The target is ribosomal RNA large subunit methyltransferase H from unclassified Candidatus Omnitrophota, possibly a single domain of it.

Target sequence: MHIKFSLAWARPGQMVSKAFKSSGAYLLMHDYISRISRFFPCEASEYSPKMKAAVWVCERDKKSKTLSSEDLAKELGKVMNSGAQELQVVIGGADGFTAERLEAMKPVLRWSFGPLTLPHELAAVVAAEQVYRALTILRNHPYHSGH

Starting binder sequence: SGDDDDDEKLLKKLDEAFDLLKKTAEEIFKKEPDVKEILKAFRNILDGNDDRIDRLAAKGPESKKKLAEVLKAKVKDFKEVIDNYLAEKAAAAQ

Modelled complex:
Amino acid sequence: MHIKFSLAWARPGQMVSKAFKSSGAYLLMHDYISRISRFFPCEASEYSPKMKAAVWVCERDKKSKTLSSEDLAKELGKVMNSGAQELQVVIGGADGFTAERLEAMKPVLRWSFGPLTLPHELAAVVAAEQVYRALTILRNHPYHSGH
Amino acid sequence: SGDDDDDEKLLKKLDEAFDLLKKTAEEIFKKEPDVKEILKAFRNILDGNDDRIDRLAAKGPESKKKLAEVLKAKVKDFKEVIDNYLAEKAAAAQ
């Protein structure tokens, strides 16, 4: 299974590093992509719909769920068992998504980090960290210990 | 040398990123929303960089060691602020 962090504000063909105004946020995002890559092929890119992909949308919306790391690990396990070839974790830009766009993506999970709207570059970093933590829970890796 | 210059750039990028986390955490503390998973993610991001900062503090020119030690102290203080906040909220919820 491939894991892709789809940055909705990134333009087609744009280098991912150029999609970040904060070079520090890009650094942290890249670090977590590298850590995830030890489990599954992982990258960040613009959003591009793909057949046989499961879609998670990171957006604060009325249908969104705030999840513990253990619950997120269960959701990741469901995708792994579904036969999906790719998990796309879609992070919205500063303007988010319309309800029509959200429905059109056919997400299997609408994922919220809580009632606070994060700057979109931090939302990408948090999403990557939380996916990495969920993977470490599924693999009994010590990263998740003590939190 | 050039490797030490790259290391100093890396330390400055980490400092910038952690300042961004800190500014966001300060908005959380001020508004008091239920965002413990965000703060736990920040705490994990800080922990995940401890070894890198320690290695950068251990070797090279004094300027690099000083940048790494300042950042290490900032990380320690920020971890304590997050931990105290989460502990206070857990106590208030009981």

All structures and outcomes here are computed, so experiments might show different effects on binding.

## Variant 1: A41->R

Binder A41, in helix 2, rests against target E129. With A41->R, predicted binding is essentially unchanged, and the starting binder remains the working design. The arginine hydrogen-bonds to target Q130 and the L67 backbone, but binder N44 loses its packing on target Y143, which may offset the gain.

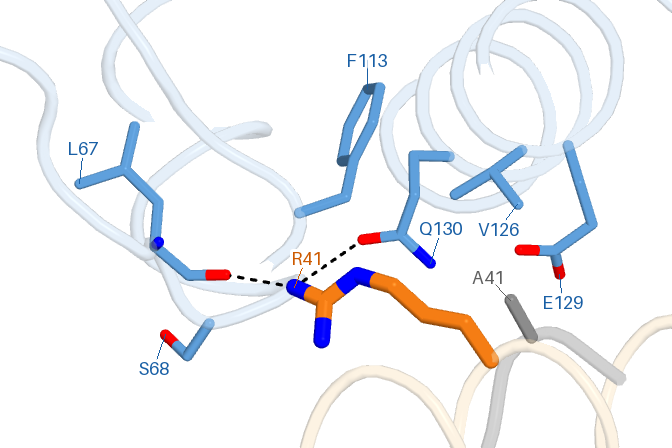
A41->R near target L67, V126, E129 and Q130, with the old side chain gray, the new one orange and target residues blue. Each close-up shows one of several predicted models, with close polar atoms joined by dashes; the text follows the consensus of the predictions, so the two can differ.

## Variant 2: N44->D

Binder N44 hydrogen-bonds to target E129 and lies against Y143. N44->D is predicted to destabilize the complex severely and is dropped. Aspartate gains a salt bridge to target R133 and a hydrogen bond to H147, but it probably pays more for replacing a hydrogen-bond donor with a negative charge beside E129.

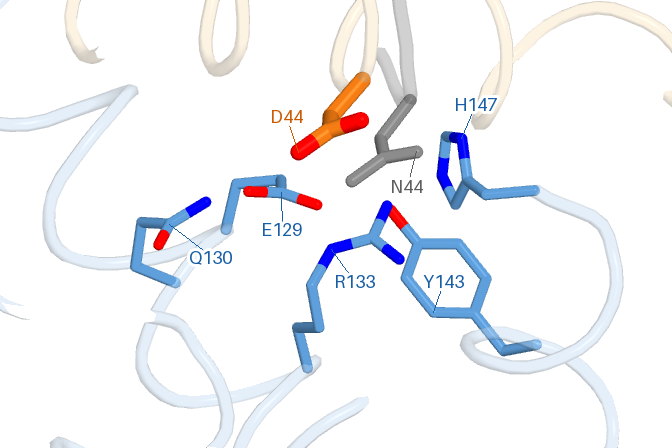
N44->D beside target E129, R133, Y143 and H147.

## Variant 3: L20->K, T24->K, G48->I, R52->S

Binder L20 and T24 contact target L122, the G48 backbone hydrogen-bonds to target R35, and R52 pairs with target D31. Swapping all four is far inferior by the score, and the variant is discarded. It has no reliably modelled binding position. Charges beside a hydrophobic patch and a lost salt bridge are plausible causes, but no swap can be blamed individually.

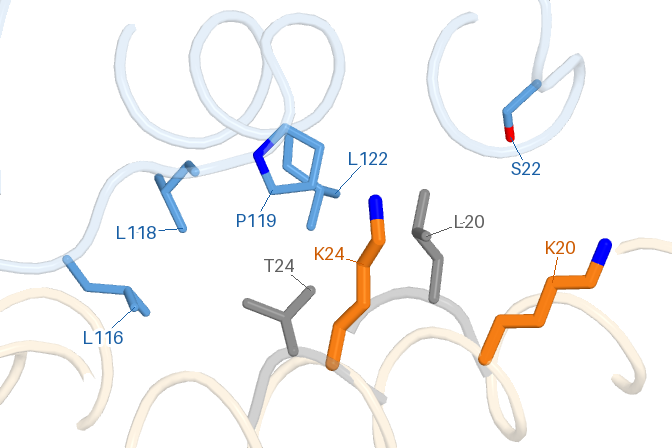
T24->K and L20->K near target L116, P119 and L122, with the variant overlaid on the earlier design's pose.

## Variant 4: A17->F

Binder A17, in helix 1, sits against target G24 and L28. A17->F improves predicted binding and enters the working design. The ring keeps both contacts and also reaches target A25, L122 and V125. Although a few contacts elsewhere are lost, it seems to fill hydrophobic space that alanine leaves empty.

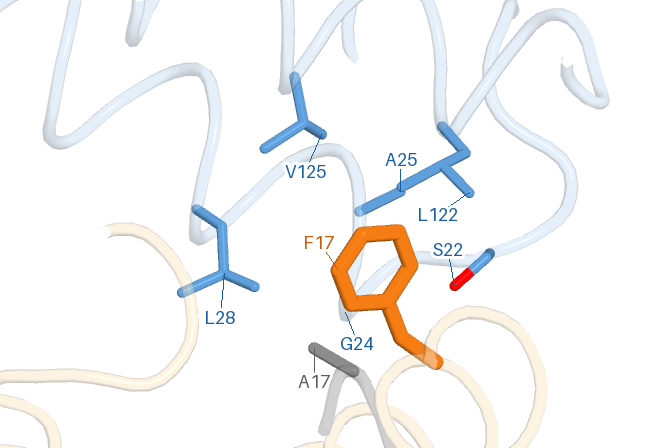
A17->F among target G24, A25, L28, L122 and V125.

## Variant 5: A41->S

In the working design, binder A41 now contacts target Q130. A41->S is predicted to stabilize the complex and is kept. Serine hydrogen-bonds to target E129, Q130 and R133. Its compact hydroxyl appears to suit this polar cluster, where the long arginine brought no net benefit.

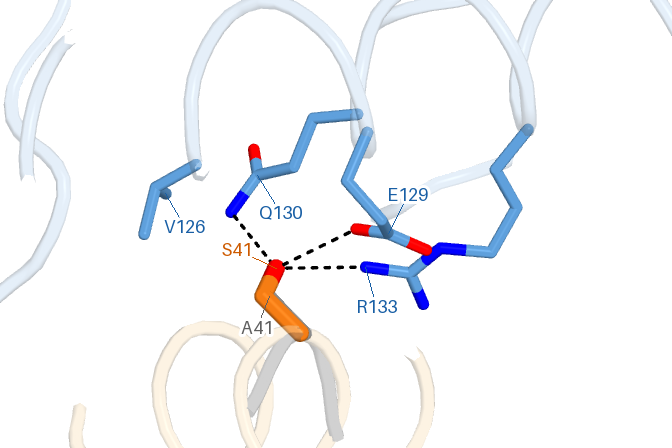
A41->S beside target E129, Q130 and R133.

## Variant 6: I28->A, E37->A, I45->H, R52->F

Binder I28 touches target L116, and I45 nestles among target Y32, V125, V126 and E129. Binder E37 and R52 form salt bridges with target R133 and D31, respectively. Together the four swaps are predicted to be very harmful and are rejected. The model cannot place this binder with confidence, perhaps because both salt bridges go while two hydrophobic side chains become smaller or more polar.

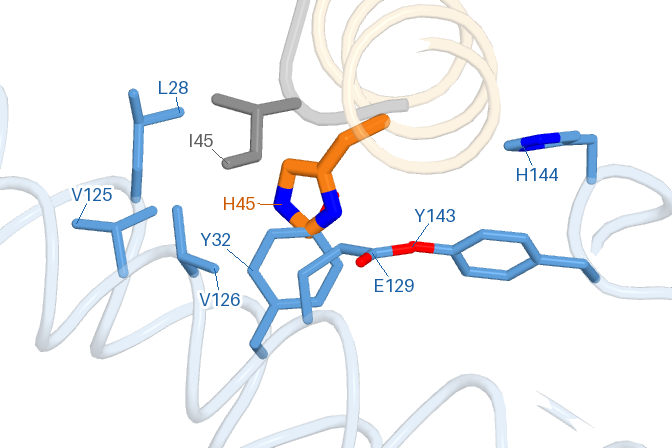
I45->H near target Y32, V125, V126 and E129, with the variant superimposed on the earlier design's pose.

## Variant 7: E27->K

Binder E27 only grazes target L116. Predicted binding is reduced by E27->K, so the glutamate stays. Lysine makes the same faint contact, and although packing shifts elsewhere, the contacts give no clear explanation.

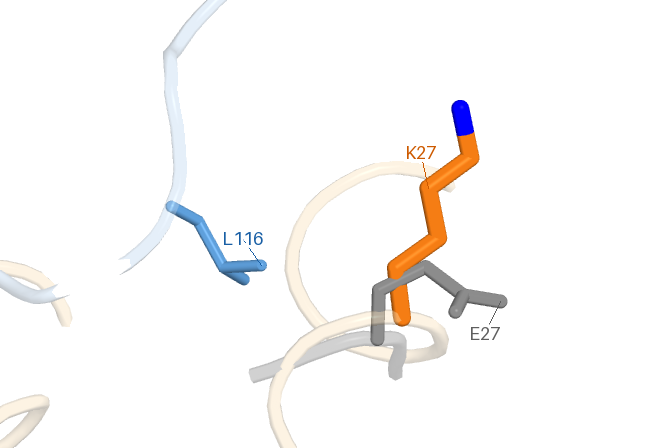
E27->K near target L116.

## Variant 8: R52->K

Binder R52 lies against target L27 and pairs with D31, close to the similarly charged R35. R52->K is predicted to be harmless, but offers no advantage and is not adopted. Lysine retains the L27 contact and the salt bridge, suggesting that either positive side chain serves.

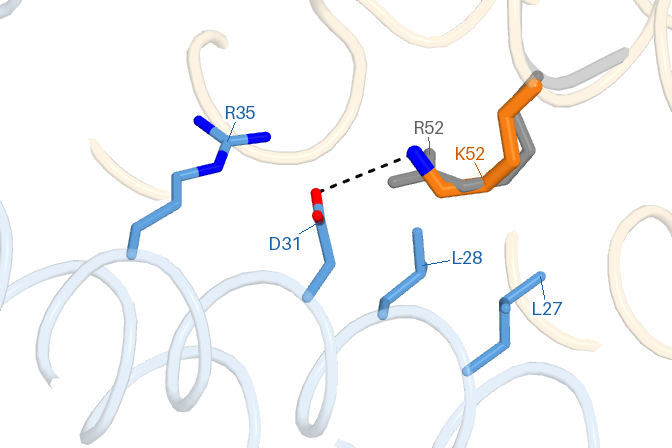
R52->K near target L27, D31 and R35.

## Variant 9: N44->Q

Binder N44 hydrogen-bonds to target E129 and, through its backbone, to Y32. The N44->Q variant is far inferior by the score and is set aside. Glutamine still rests on target E129 and Y143 but loses both hydrogen bonds. Taken with the aspartate result, this suggests that the site needs both a neutral amide and asparagine's shorter reach.

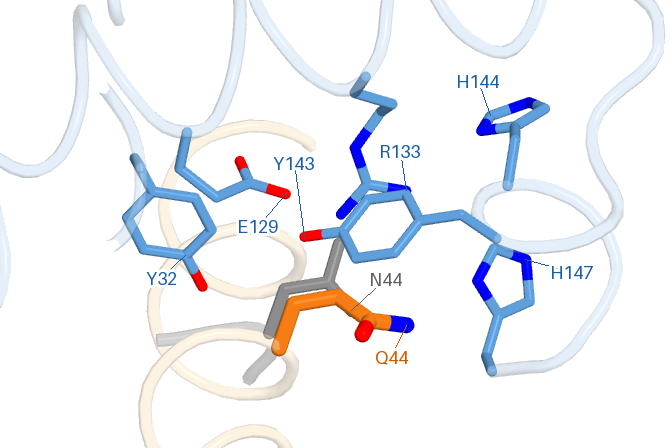
N44->Q among target Y32, E129 and Y143.

## Variant 10: L14->Y

Binder L14 covers target G24, L27 and L28. L14->Y is predicted to be harmful, and leucine is retained. Tyrosine keeps the two leucine contacts but loses G24, while binder L21 parts from target L122. The larger ring may disturb how helix 1 sits.

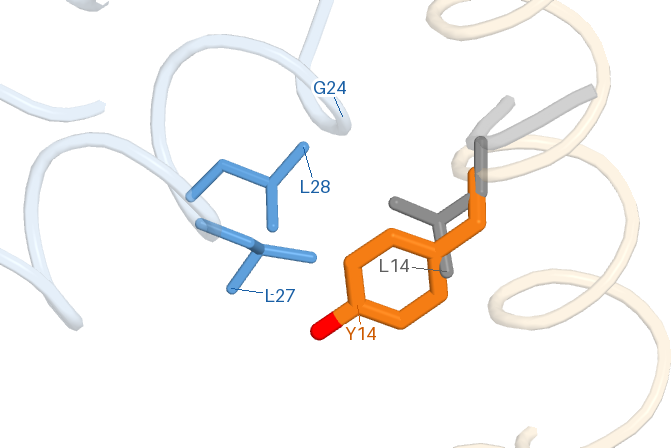
L14->Y beside target G24, L27 and L28.

## Variant 11: E37->S

Besides its salt bridge with target R133, binder E37 contacts S68 and hydrogen-bonds to S69. E37->S reduces predicted binding and is not carried forward. Serine finds hydrogen bonds to target Q130 and the L67 backbone, but these apparently cannot replace the glutamate's charge and reach.

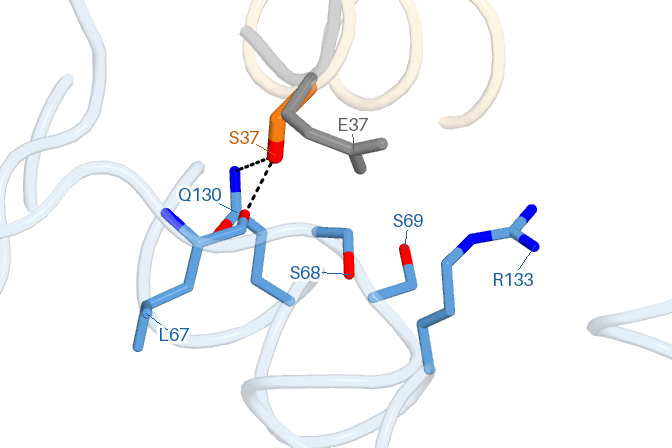
E37->S near target L67, S69, Q130 and R133.

## Variant 12: K13->A, I28->L, I38->V, N49->I

Binder K13 brushes target S22, S23 and G24, and N49 skims target L28. Binder I28 contacts target L116, and I38 contacts target F113 and V126. The variant with all four swaps is superior by the score and becomes the working design. Binder L28 adds target P115, V38 exchanges target V126 for L118, and I49 settles onto target L28, while A13 stays peripheral. Better hydrophobic fit is a likely reason, though the credit cannot be divided among the swaps.

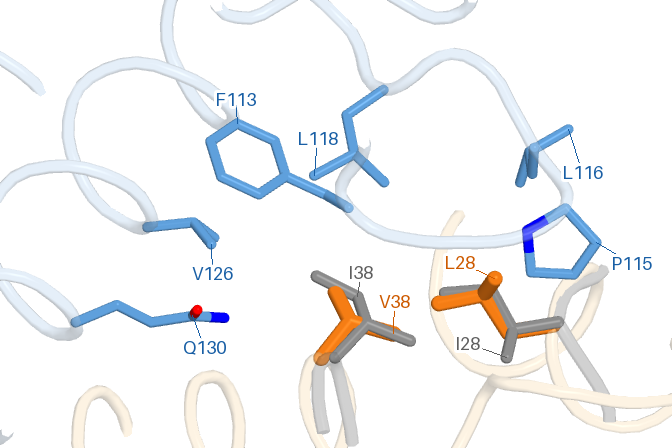
I38->V and I28->L near target F113, P115, L116, L118 and V126.

## Variant 13: F17->G, T24->G, S41->G, I45->L

Binder F17 and I45 meet the hydrophobic surface around target V125, T24 contacts target L122, and S41 bonds to target E129, Q130 and R133. These swaps are predicted to destabilize the complex greatly, and none is kept. The glycines make only faint contact, and L45 loses target V126. Lost packing, lost hydrogen bonds and glycine's tendency to loosen helices could all contribute.

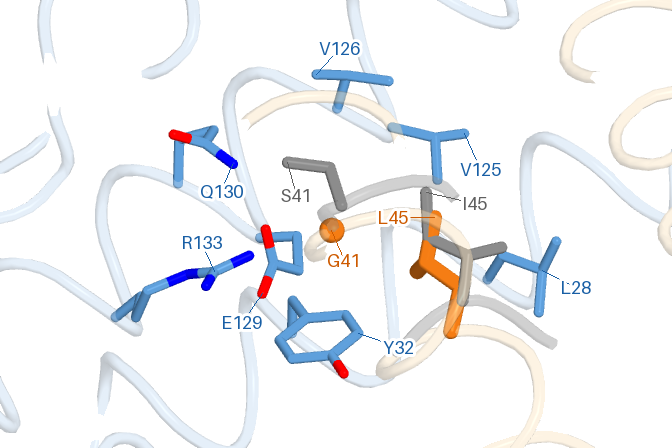
I45->L and S41->G near target Y32, V126, E129, Q130 and R133.

## Variant 14: D34->P

Binder D34, in the loop between helices 1 and 2, touches target T66. D34->P leaves predicted binding about the same, and the working design stands. Proline makes no lasting contact with the target, so the T66 contact seems dispensable.

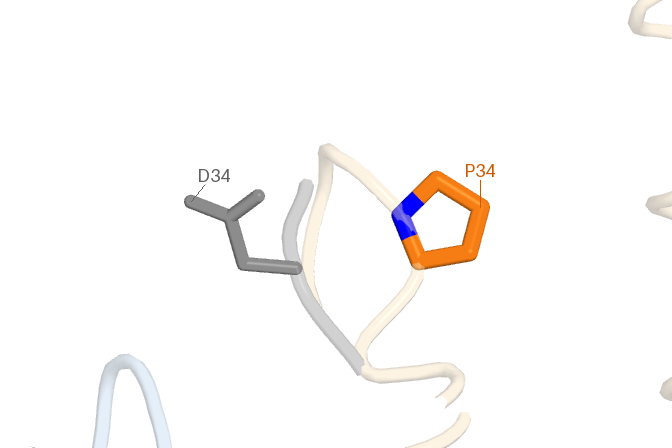
D34->P, with the old binder overlaid on the new pose and no target residue close enough to draw.

## Variant 15: L21->A

Binder L21 now makes only marginal contact with target L122. L21->A is predicted to be neutral and is not adopted. Alanine's contact is similarly faint, suggesting that the leucine adds little to this interface.

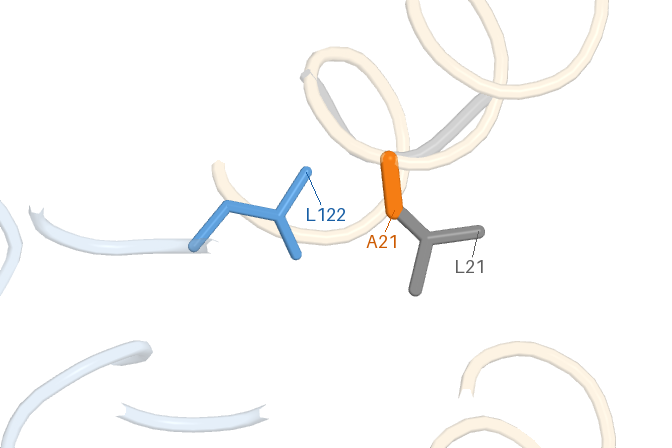
L21->A near target L122.

## Variant 16: V35->A

Binder V35, at the start of helix 2, leans on target P115. With V35->A the score hardly moves, and valine stays. Alanine still reaches P115, so a small side chain seems sufficient. Binder E37 loses its bonds to target S69 and R133, though new packing elsewhere may compensate.

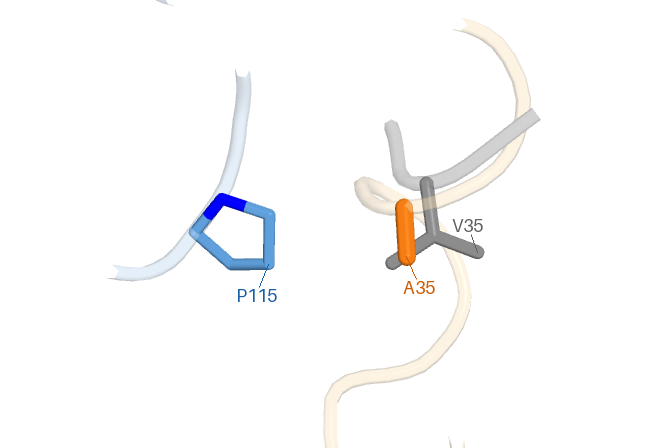
V35->A beside target P115.

## What the target wants

The best design is variant 12, which carries K13->A, A17->F, I28->L, I38->V, A41->S and N49->I. It is far superior to the starting binder by the score, and its interface is modelled with confidence.

Final binder sequence: SGDDDDDEKLLKALDEFFDLLKKTAEELFKKEPDVKEVLKSFRNILDGIDDRIDRLAAKGPESKKKLAEVLKAKVKDFKEVIDNYLAEKAAAAQ

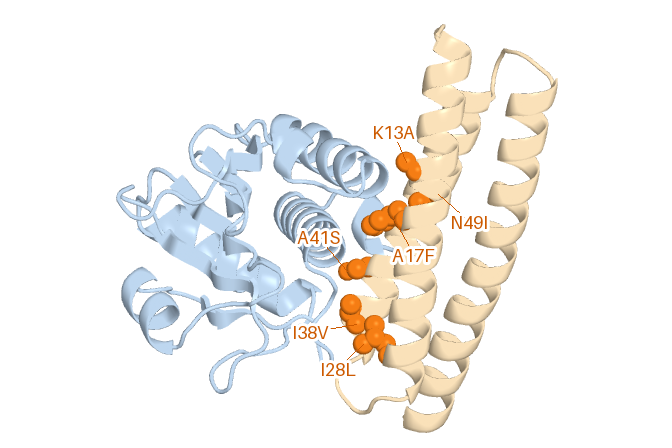
The final complex, with the target pale blue, the binder pale orange and side chains that differ from the start as orange spheres.

The predictions favor hydrophobic coverage of the target surface around L28, L122 and V125, with a large ring at binder position 17 and leucine rather than tyrosine at 14. Binder F42 and I45 extend this packing to target V126. Aliphatic residues at binder positions 28, 38 and 49 also fit, though their support comes from combined swaps.

At the target's polar cluster of E129, Q130 and R133, the predictions favor serine at binder position 41, asparagine at 44 and glutamate at 37. Either arginine or lysine at binder position 52 can pair with target D31, and positions 21, 34 and 35 tolerate the swaps tried.

The changes predicted to be worth avoiding are a negative charge or longer amide at binder position 44, serine at 37, lysine at 27, and combinations that strip several packing contacts or polar bonds at once.